User: The target is a DUF6572 domain-containing protein from Niveibacterium umoris, possibly just one domain of it: GIMKNRCGIRHPDVVDLVTNGDDAFRLVLVEEQELTDDDALELQQKLNNYLGFALDGPLLERYPEASGKQACIRVDLYVQPSPFILEFLRQYAKAIDEYGVSFELSVNGRELEYPA

The starting design is a 93-residue minibinder: MAKKLMSINAKEPKTGRLLPLAYAPADSSEEVRAKAIVDAALQIDRVLKDGKARIVLRSEEGEEERSLREFLEEIERNPVAREILEEAKRRRQ

Co-folded model of the target and the binder:
Amino acid sequence: GIMKNRCGIRHPDVVDLVTNGDDAFRLVLVEEQELTDDDALELQQKLNNYLGFALDGPLLERYPEASGKQACIRVDLYVQPSPFILEFLRQYAKAIDEYGVSFELSVNGRELEYPA
Amino acid sequence: MAKKLMSINAKEPKTGRLLPLAYAPADSSEEVRAKAIVDAALQIDRVLKDGKARIVLRSEEGEEERSLREFLEEIERNPVAREILEEAKRRRQ
């Protein structure tokens, strides 16, 4: 049988990985499978859940060590996504910047730059 | 909906205090676990630079403690974690 995978867009209510970095407190979405255009709504739902957690009091309530640190939403993709998914992520990054939440993206271990 | 977490922590040698470095669901895939381990390792190198820091892996099942050297050696022996670490190091130059 398949080992249960509790990460990725199929689990929109889960923060896949939290890292307490020197420069930022990161909520990390980890997606091991290829994202195609059909996955955009689930991806959006998960990322909006991350944003809600980052903006509301629950972040500091659950992770008091995040106090005073830059909040960051990070997406780590292991397979190159479609161009549509990349453009969605670019627009998402712009949208959350106005709330003071930074955005990071990697694909297959390679950091991608998004305009501020 | 309760989520069980594991955490990776740096332990201050003189005080025994733990600094949480990463959290992941306890039922995470091998890939997510490897990423958590590597991210923790990169933070230790930046935050606690004395080489004497110890690593504490905490879960509901208990704690497992490693020296920093043992932790890094486990990364080197794990192909998934090693690949992640090598890519992260390339980006830092």

Where do they meet?

Advisor: The binder's second strand pairs with a target strand at Val18 and Asn20. Its first helix lies across the target's sheet, and its third reaches the target loop from Gly109 to Glu111. All structures and binding effects here are computed and would need experiments to confirm them.

User: Call the best design so far the parent. Explain whether changing binder Asp27 to Glu and Arg91 to Asn gains or loses affinity against it.

Advisor: Asp27 forms a salt bridge with target Arg6, while Arg91 hydrogen-bonds to the target's Gly109 backbone and rests on its Arg110 and Glu111. The candidate loses predicted affinity. No reliable pose emerges, and the effects of the two replacements cannot be separated here.

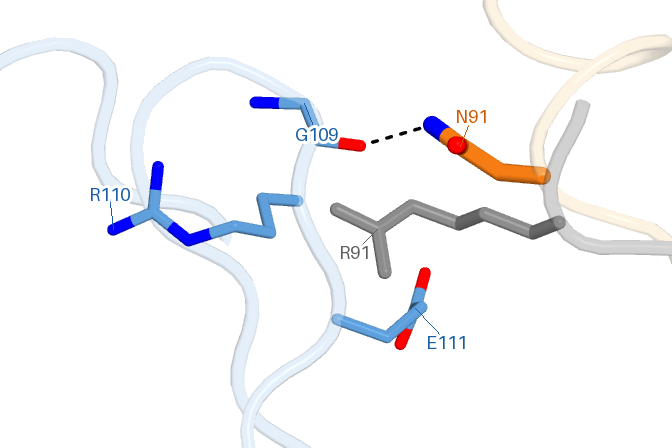
Binder Arg91 to Asn, with the old side chain gray, the new one orange, and target Gly109, Arg110 and Glu111 blue. These views use one predicted model apiece and draw its polar contacts as dashes; some don't hold up in repeat predictions, and the text doesn't count them.

User: Should I prioritize Arg91 to Lys when choosing which binders to make?

Advisor: This replaces the same arginine on the target's Gly109 loop. No, deprioritize it; predicted binding falls. The pose is uncertain, but since lysine keeps the charge, arginine's reach or hydrogen bonding may matter in this parent.

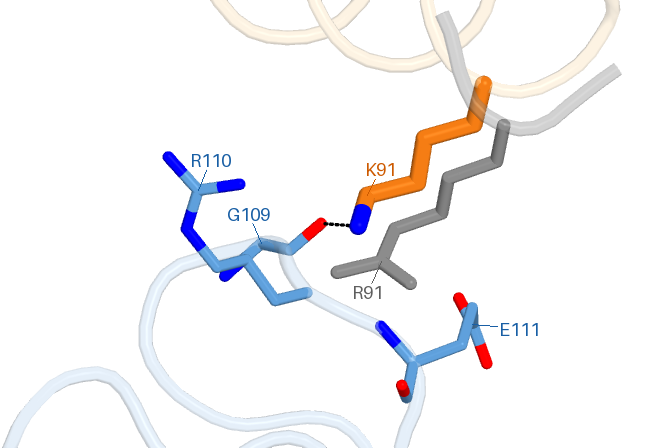
Binder Arg91 to Lys beside target Gly109, Arg110 and Glu111.

User: How's binding affected by binder Leu21 to Val?

Advisor: Leu21 pairs backbone to backbone with target Asn20. The predicted effect is negative, and the candidate has no dependable pose. Valine offers the same backbone groups, so that contact doesn't explain the loss.

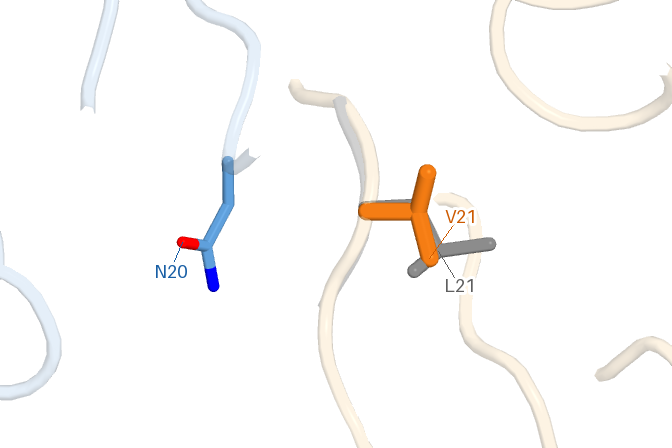
Binder Leu21 to Val beside target Asn20.

User: Would a candidate with Ala24 to Val and Ile84 to Val be preferred over the parent?

Advisor: Binder Ala24 grazes target Asp16 and Leu17, and binder Ile84 grazes target Tyr78. No, the parent is predicted to bind better. The candidate's placement is unresolved; added bulk in the strand or lost bulk in the third helix could disturb packing.

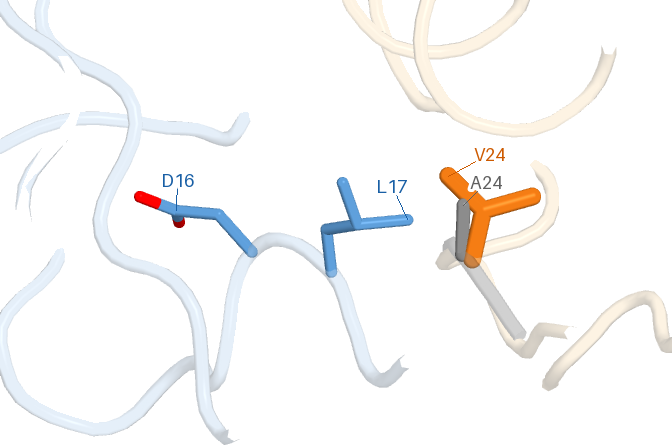
Binder Ala24 to Val near target Asp16 and Leu17.

User: Explain whether binder Tyr23 to Phe gains or loses affinity.

Advisor: Tyr23, in the second strand, pairs with the target's Val18 backbone, nestles against its Val18, Tyr63 and Glu65, and hydrogen-bonds to that glutamate. The candidate loses a great deal of predicted affinity and has no convincing pose. Phenylalanine lacks only the hydroxyl, which suggests the bond to Glu65 is important.

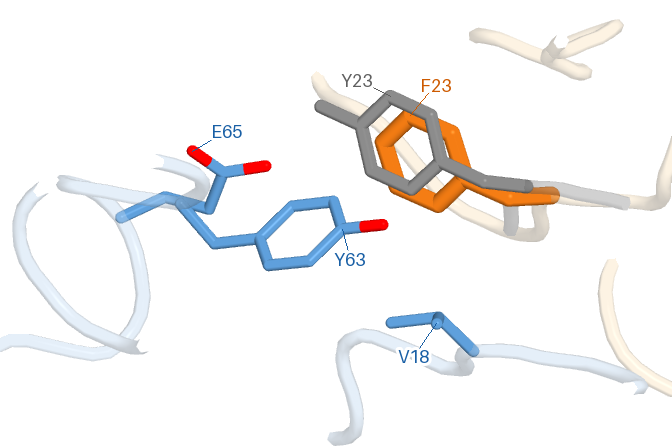
Binder Tyr23 to Phe, laid onto the parent's pose, with target Val18, Tyr63 and Glu65.

User: Should I prioritize a binder combining Tyr23 to Phe with Arg46 to Tyr?

Advisor: Tyr23 bonds to target Glu65, and Arg46, in the first helix, forms a salt bridge with target Asp22. No, deprioritize it; predicted binding falls sharply. There is no trustworthy pose, and since the phenylalanine alone causes a large drop, the part played by position 46 is unclear.

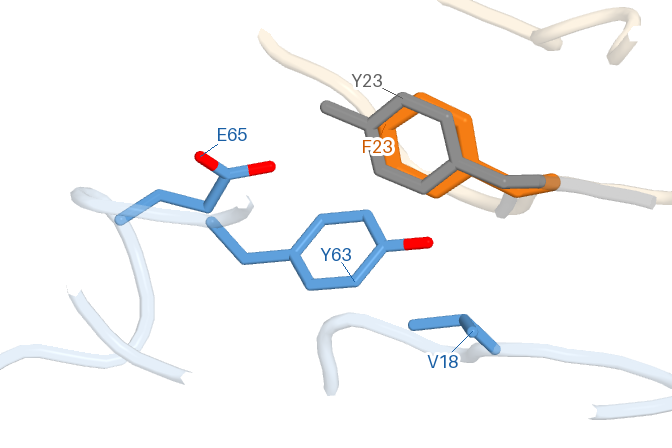
This candidate's Tyr23 to Phe, laid onto the parent's pose, with target Val18, Tyr63 and Glu65.

User: How's binding affected by binder Glu87 to Asn?

Advisor: Glu87, in the third helix, sits against target Gly109. The predicted effect is positive, and this candidate becomes the parent. Asn87 sits against the same glycine, so the contacts don't explain the gain. A shorter, neutral side chain may be easier to accommodate beside that loop.

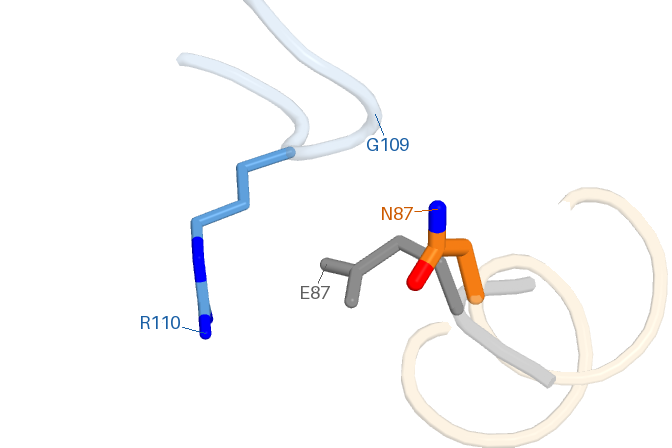
Binder Glu87 to Asn near target Gly109 and Arg110.

User: Would binder Lys3 to Arg be preferred over this new parent?

Advisor: Lys3 lies in a loop, close to the like charge of target Arg6. No, the parent is expected to bind better. Arg3 hydrogen-bonds to the target's Arg6 backbone and leans on its Val14, but these added contacts don't account for the result. The charge repulsion may persist.

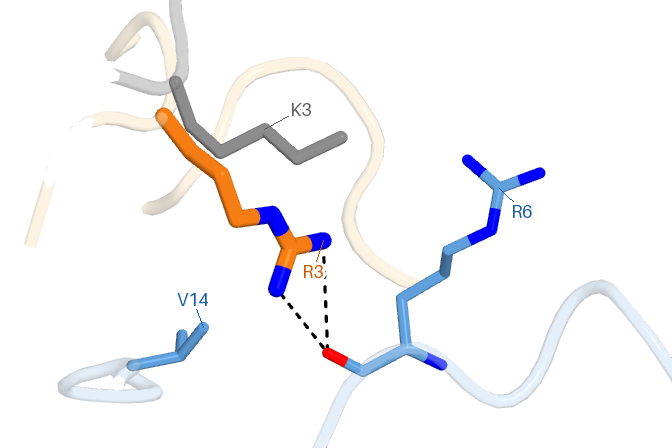
Binder Lys3 to Arg beside target Arg6 and Val14.

User: Explain whether binder Tyr23 to Phe gains or loses affinity with Asn87 in place.

Advisor: Tyr23 still meets target Val18 and Tyr63 and bonds to target Glu65. The candidate loses predicted affinity heavily, again without a reliable pose. The hydroxyl appears important in both backgrounds.

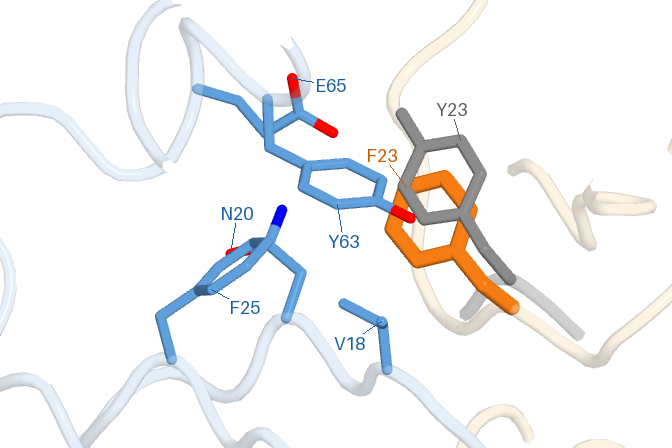
Binder Tyr23 to Phe, laid onto the parent's pose, among target Val18, Asn20, Phe25, Tyr63 and Glu65.

User: Should I prioritize binder Gln43 to Asp?

Advisor: Gln43, in the first helix, rests on target Gly21 and hydrogen-bonds to its backbone. No, deprioritize it; computed binding falls steeply. Asp43 only brushes target Asn20 and Gly21, and binder Lys35 loses its packing against target Tyr78. Aspartate is probably too short for the bond, and its charge may be unwelcome near target Asp22.

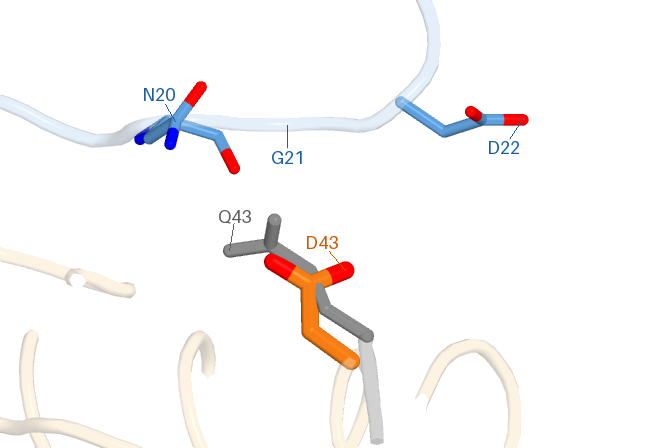
Binder Gln43 to Asp near target Asn20, Gly21 and Asp22.

User: How's binding affected by binder Leu5 to Phe?

Advisor: Leu5, in the first strand, makes only glancing contact with target Arg62 and Tyr63. The predicted effect is strongly negative. With no dependable pose the cause is unclear, though a rigid ring might crowd the binder's sheet or the interface edge.

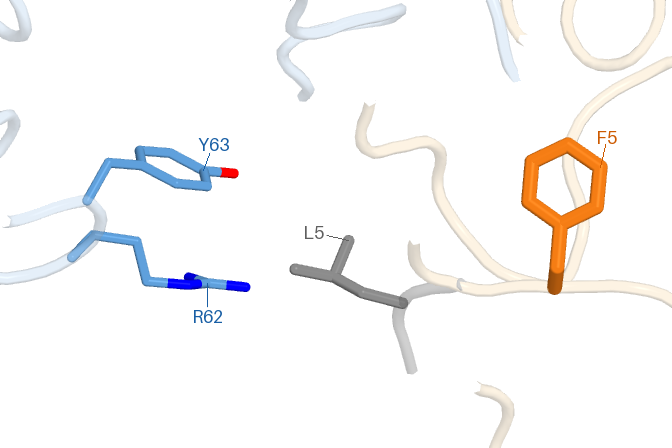
Binder Leu5 to Phe, laid onto the parent's pose, near target Arg62 and Tyr63.

User: Would binder Gln43 to Ala be preferred over the parent?

Advisor: This is the glutamine that bonds to the target's Gly21 backbone. No, the parent is predicted to bind far better. Ala43 scarcely reaches target Asn20, while binder Lys35 loses its packing against target Val30 and Tyr78 and approaches the positive target Arg74. Since neutral alanine suffers as aspartate does, lost reach and hydrogen bonding are a likelier shared cause than charge.

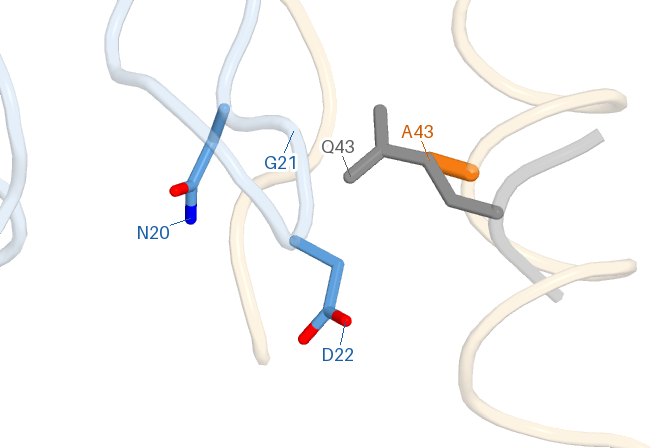
Binder Gln43 to Ala near target Asn20, Gly21 and Asp22.

User: Explain whether binder Asp27 to Glu alone gains or loses affinity.

Advisor: Asp27, in a loop, lies against target Arg6 in a salt bridge. The candidate loses predicted affinity. Glu27 hardly contacts the arginine despite keeping the charge, so the extra carbon probably puts the carboxylate out of position.

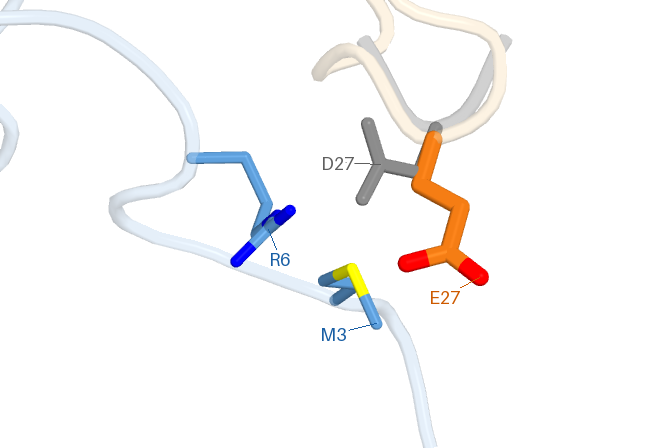
Binder Asp27 to Glu near target Met3 and Arg6.

User: Should I prioritize binder Val47 to Lys?

Advisor: Val47, in the first helix, just skims target Asp22. Yes, prioritize it; predicted binding rises, making it the parent. Lys47 lies against Asp22 and forms a salt bridge, and binder Met1 gains contact with target Tyr50. Reaching the acid with a long, positive side chain likely outweighs the cost of nearing target Lys69.

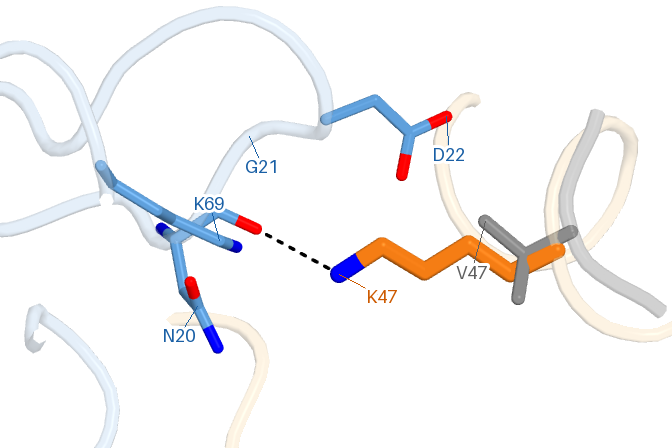
Binder Val47 to Lys with target Asn20, Gly21, Asp22 and Lys69.

User: How's binding affected by binder Arg46 to Lys?

Advisor: Arg46 also forms a salt bridge with target Asp22. Predicted binding isn't really affected, so the parent stays. Lys46 only brushes the aspartate, and binder Met1 leaves target Tyr50. Both contacts seem dispensable, the bridge perhaps because binder Lys47 supplies a positive charge nearby.

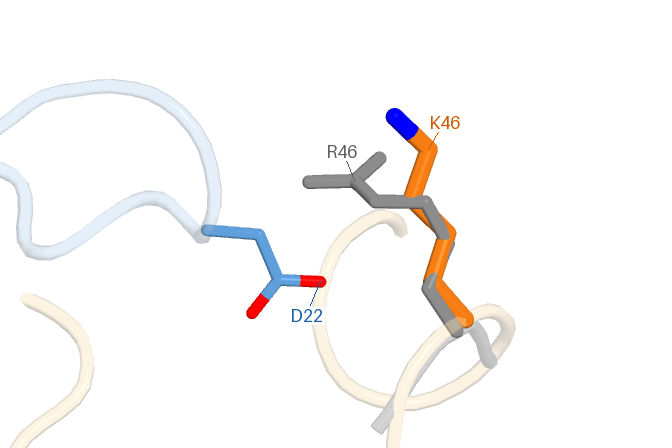
Binder Arg46 to Lys beside target Asp22.

User: Would a candidate with Lys3 to Tyr and Ala36 to Trp be preferred over the parent?

Advisor: Binder Lys3 now lightly touches target Val14, and binder Ala36, in the first helix, grazes target Leu17. No, the parent is expected to bind far better. No credible pose emerges. Tryptophan may be too large to fit between the helix and the target's sheet, but neither replacement is tested alone.

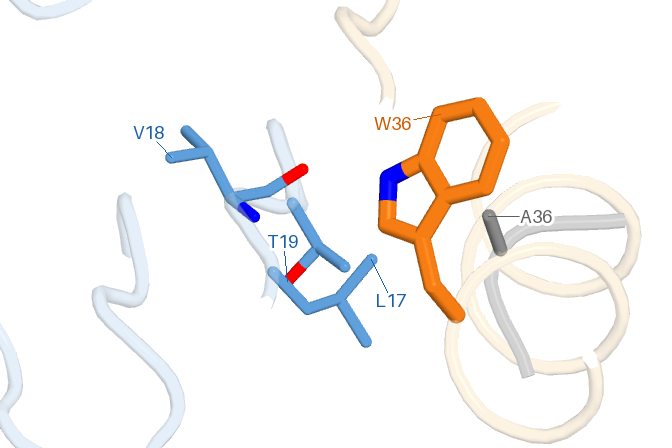
Binder Ala36 to Trp, laid onto the parent's pose, with target Leu17, Val18 and Thr19.

User: Explain whether binder Pro20 to Val gains or loses affinity.

Advisor: Pro20, in the second strand, bonds through its backbone to target Asn20 and rests against target Glu65. The candidate loses much predicted affinity. Val20 keeps the bond but not the packing, and binder Lys35 loses a hydrogen bond to target Tyr78. Proline's ring may both fit this surface and hold the strand in shape.

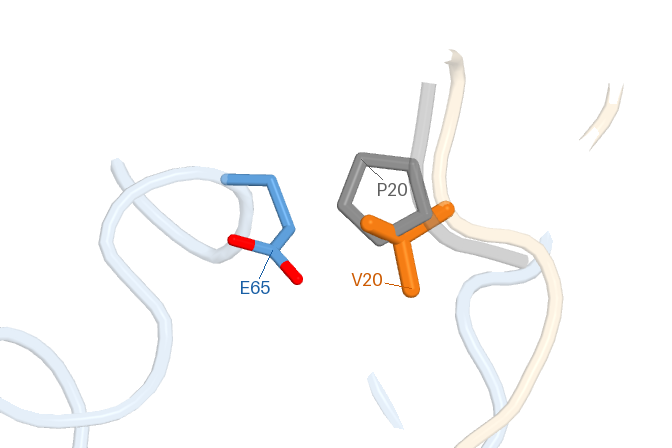
Binder Pro20 to Val beside target Glu65.

User: Should I prioritize a binder combining Asp39 to Ala with Arg91 to Lys?

Advisor: Asp39, in the first helix, sits on target Thr19. In this parent, Arg91 forms a salt bridge with target Glu111 but lies near the like charge of target Arg74. Yes, prioritize it; predicted binding rises, and both replacements pass into the parent.

Ala39 still sits on Thr19, and Lys91 lies along target Arg110 and Glu111, without the bridge or the close repulsion. Binder Gln43 settles against target Gly21 and bonds to the target's Asp22 backbone. Alanine may avoid the cost of partly burying an acid, and lysine may ease repulsion. Lysine alone lowers predicted binding in the starting design, but its surroundings differ there, so neither replacement can take the credit.

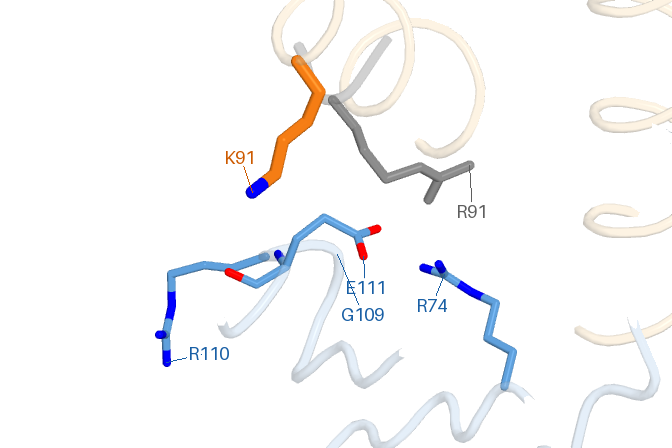
Binder Arg91 to Lys with target Arg74, Gly109, Arg110 and Glu111.

User: How's binding affected by binder Arg46 to Lys in this parent?

Advisor: Arg46 now makes only slight contact with target Asp22. Modelled binding is essentially unchanged, and the parent keeps its arginine. Lys46 touches the aspartate just as lightly, which suggests a peripheral position.

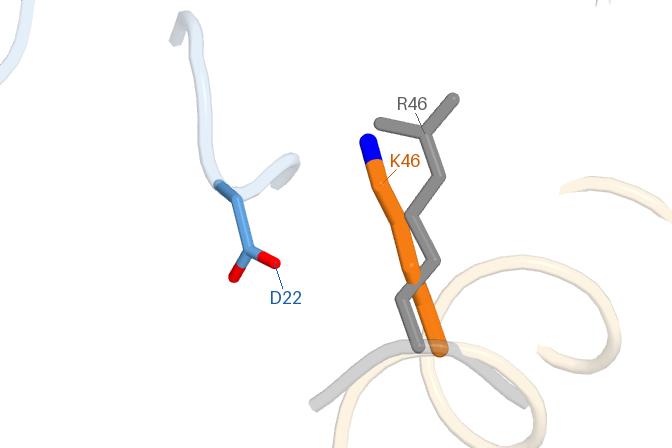
Binder Arg46 to Lys near target Asp22.

User: Which design comes out best, and what does this target want from a binder?

Advisor: The best carries Asp39 to Ala, Val47 to Lys, Glu87 to Asn and Arg91 to Lys. It is predicted to bind far better than the start, with a confidently modelled interface: MAKKLMSINAKEPKTGRLLPLAYAPADSSEEVRAKAIVAAALQIDRKLKDGKARIVLRSEEGEEERSLREFLEEIERNPVAREILENAKRKRQ

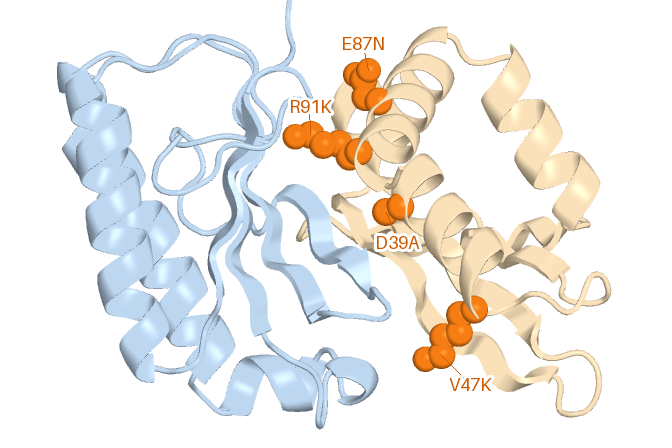
The final complex, with the target pale blue, the binder pale orange, and side chains that differ from the start as orange spheres.

The predictions favor a binder strand that pairs with target Val18 and Asn20, keeping proline at 20, leucine at 21 and a tyrosine at 23 whose hydroxyl can reach target Glu65. In the binder's first helix, they favor the long, neutral Gln43 against the target's Gly21 loop and a lysine at 47 beside target Asp22, although the final model shows packing there without the salt bridge.

Binder Glu31, Val32 and Lys35 cover the target surface around Val30, Asp76 and Tyr78, but no candidate tests them. The short acid at binder position 27 suits target Arg6, and asparagine is preferred to glutamate at binder position 87. Binder Ala39 and Lys91 are supported only as a pair, while position 46 accepts arginine or lysine once Lys47 is present.

The predictions disfavor removing the binder's Tyr23 hydroxyl or Pro20 ring, shortening its Gln43 or lengthening its Asp27. They also weigh against arginine at 3, phenylalanine at 5, and the combination of tyrosine at 3 with tryptophan at 36, so a light contact should not be read as room for a larger side chain.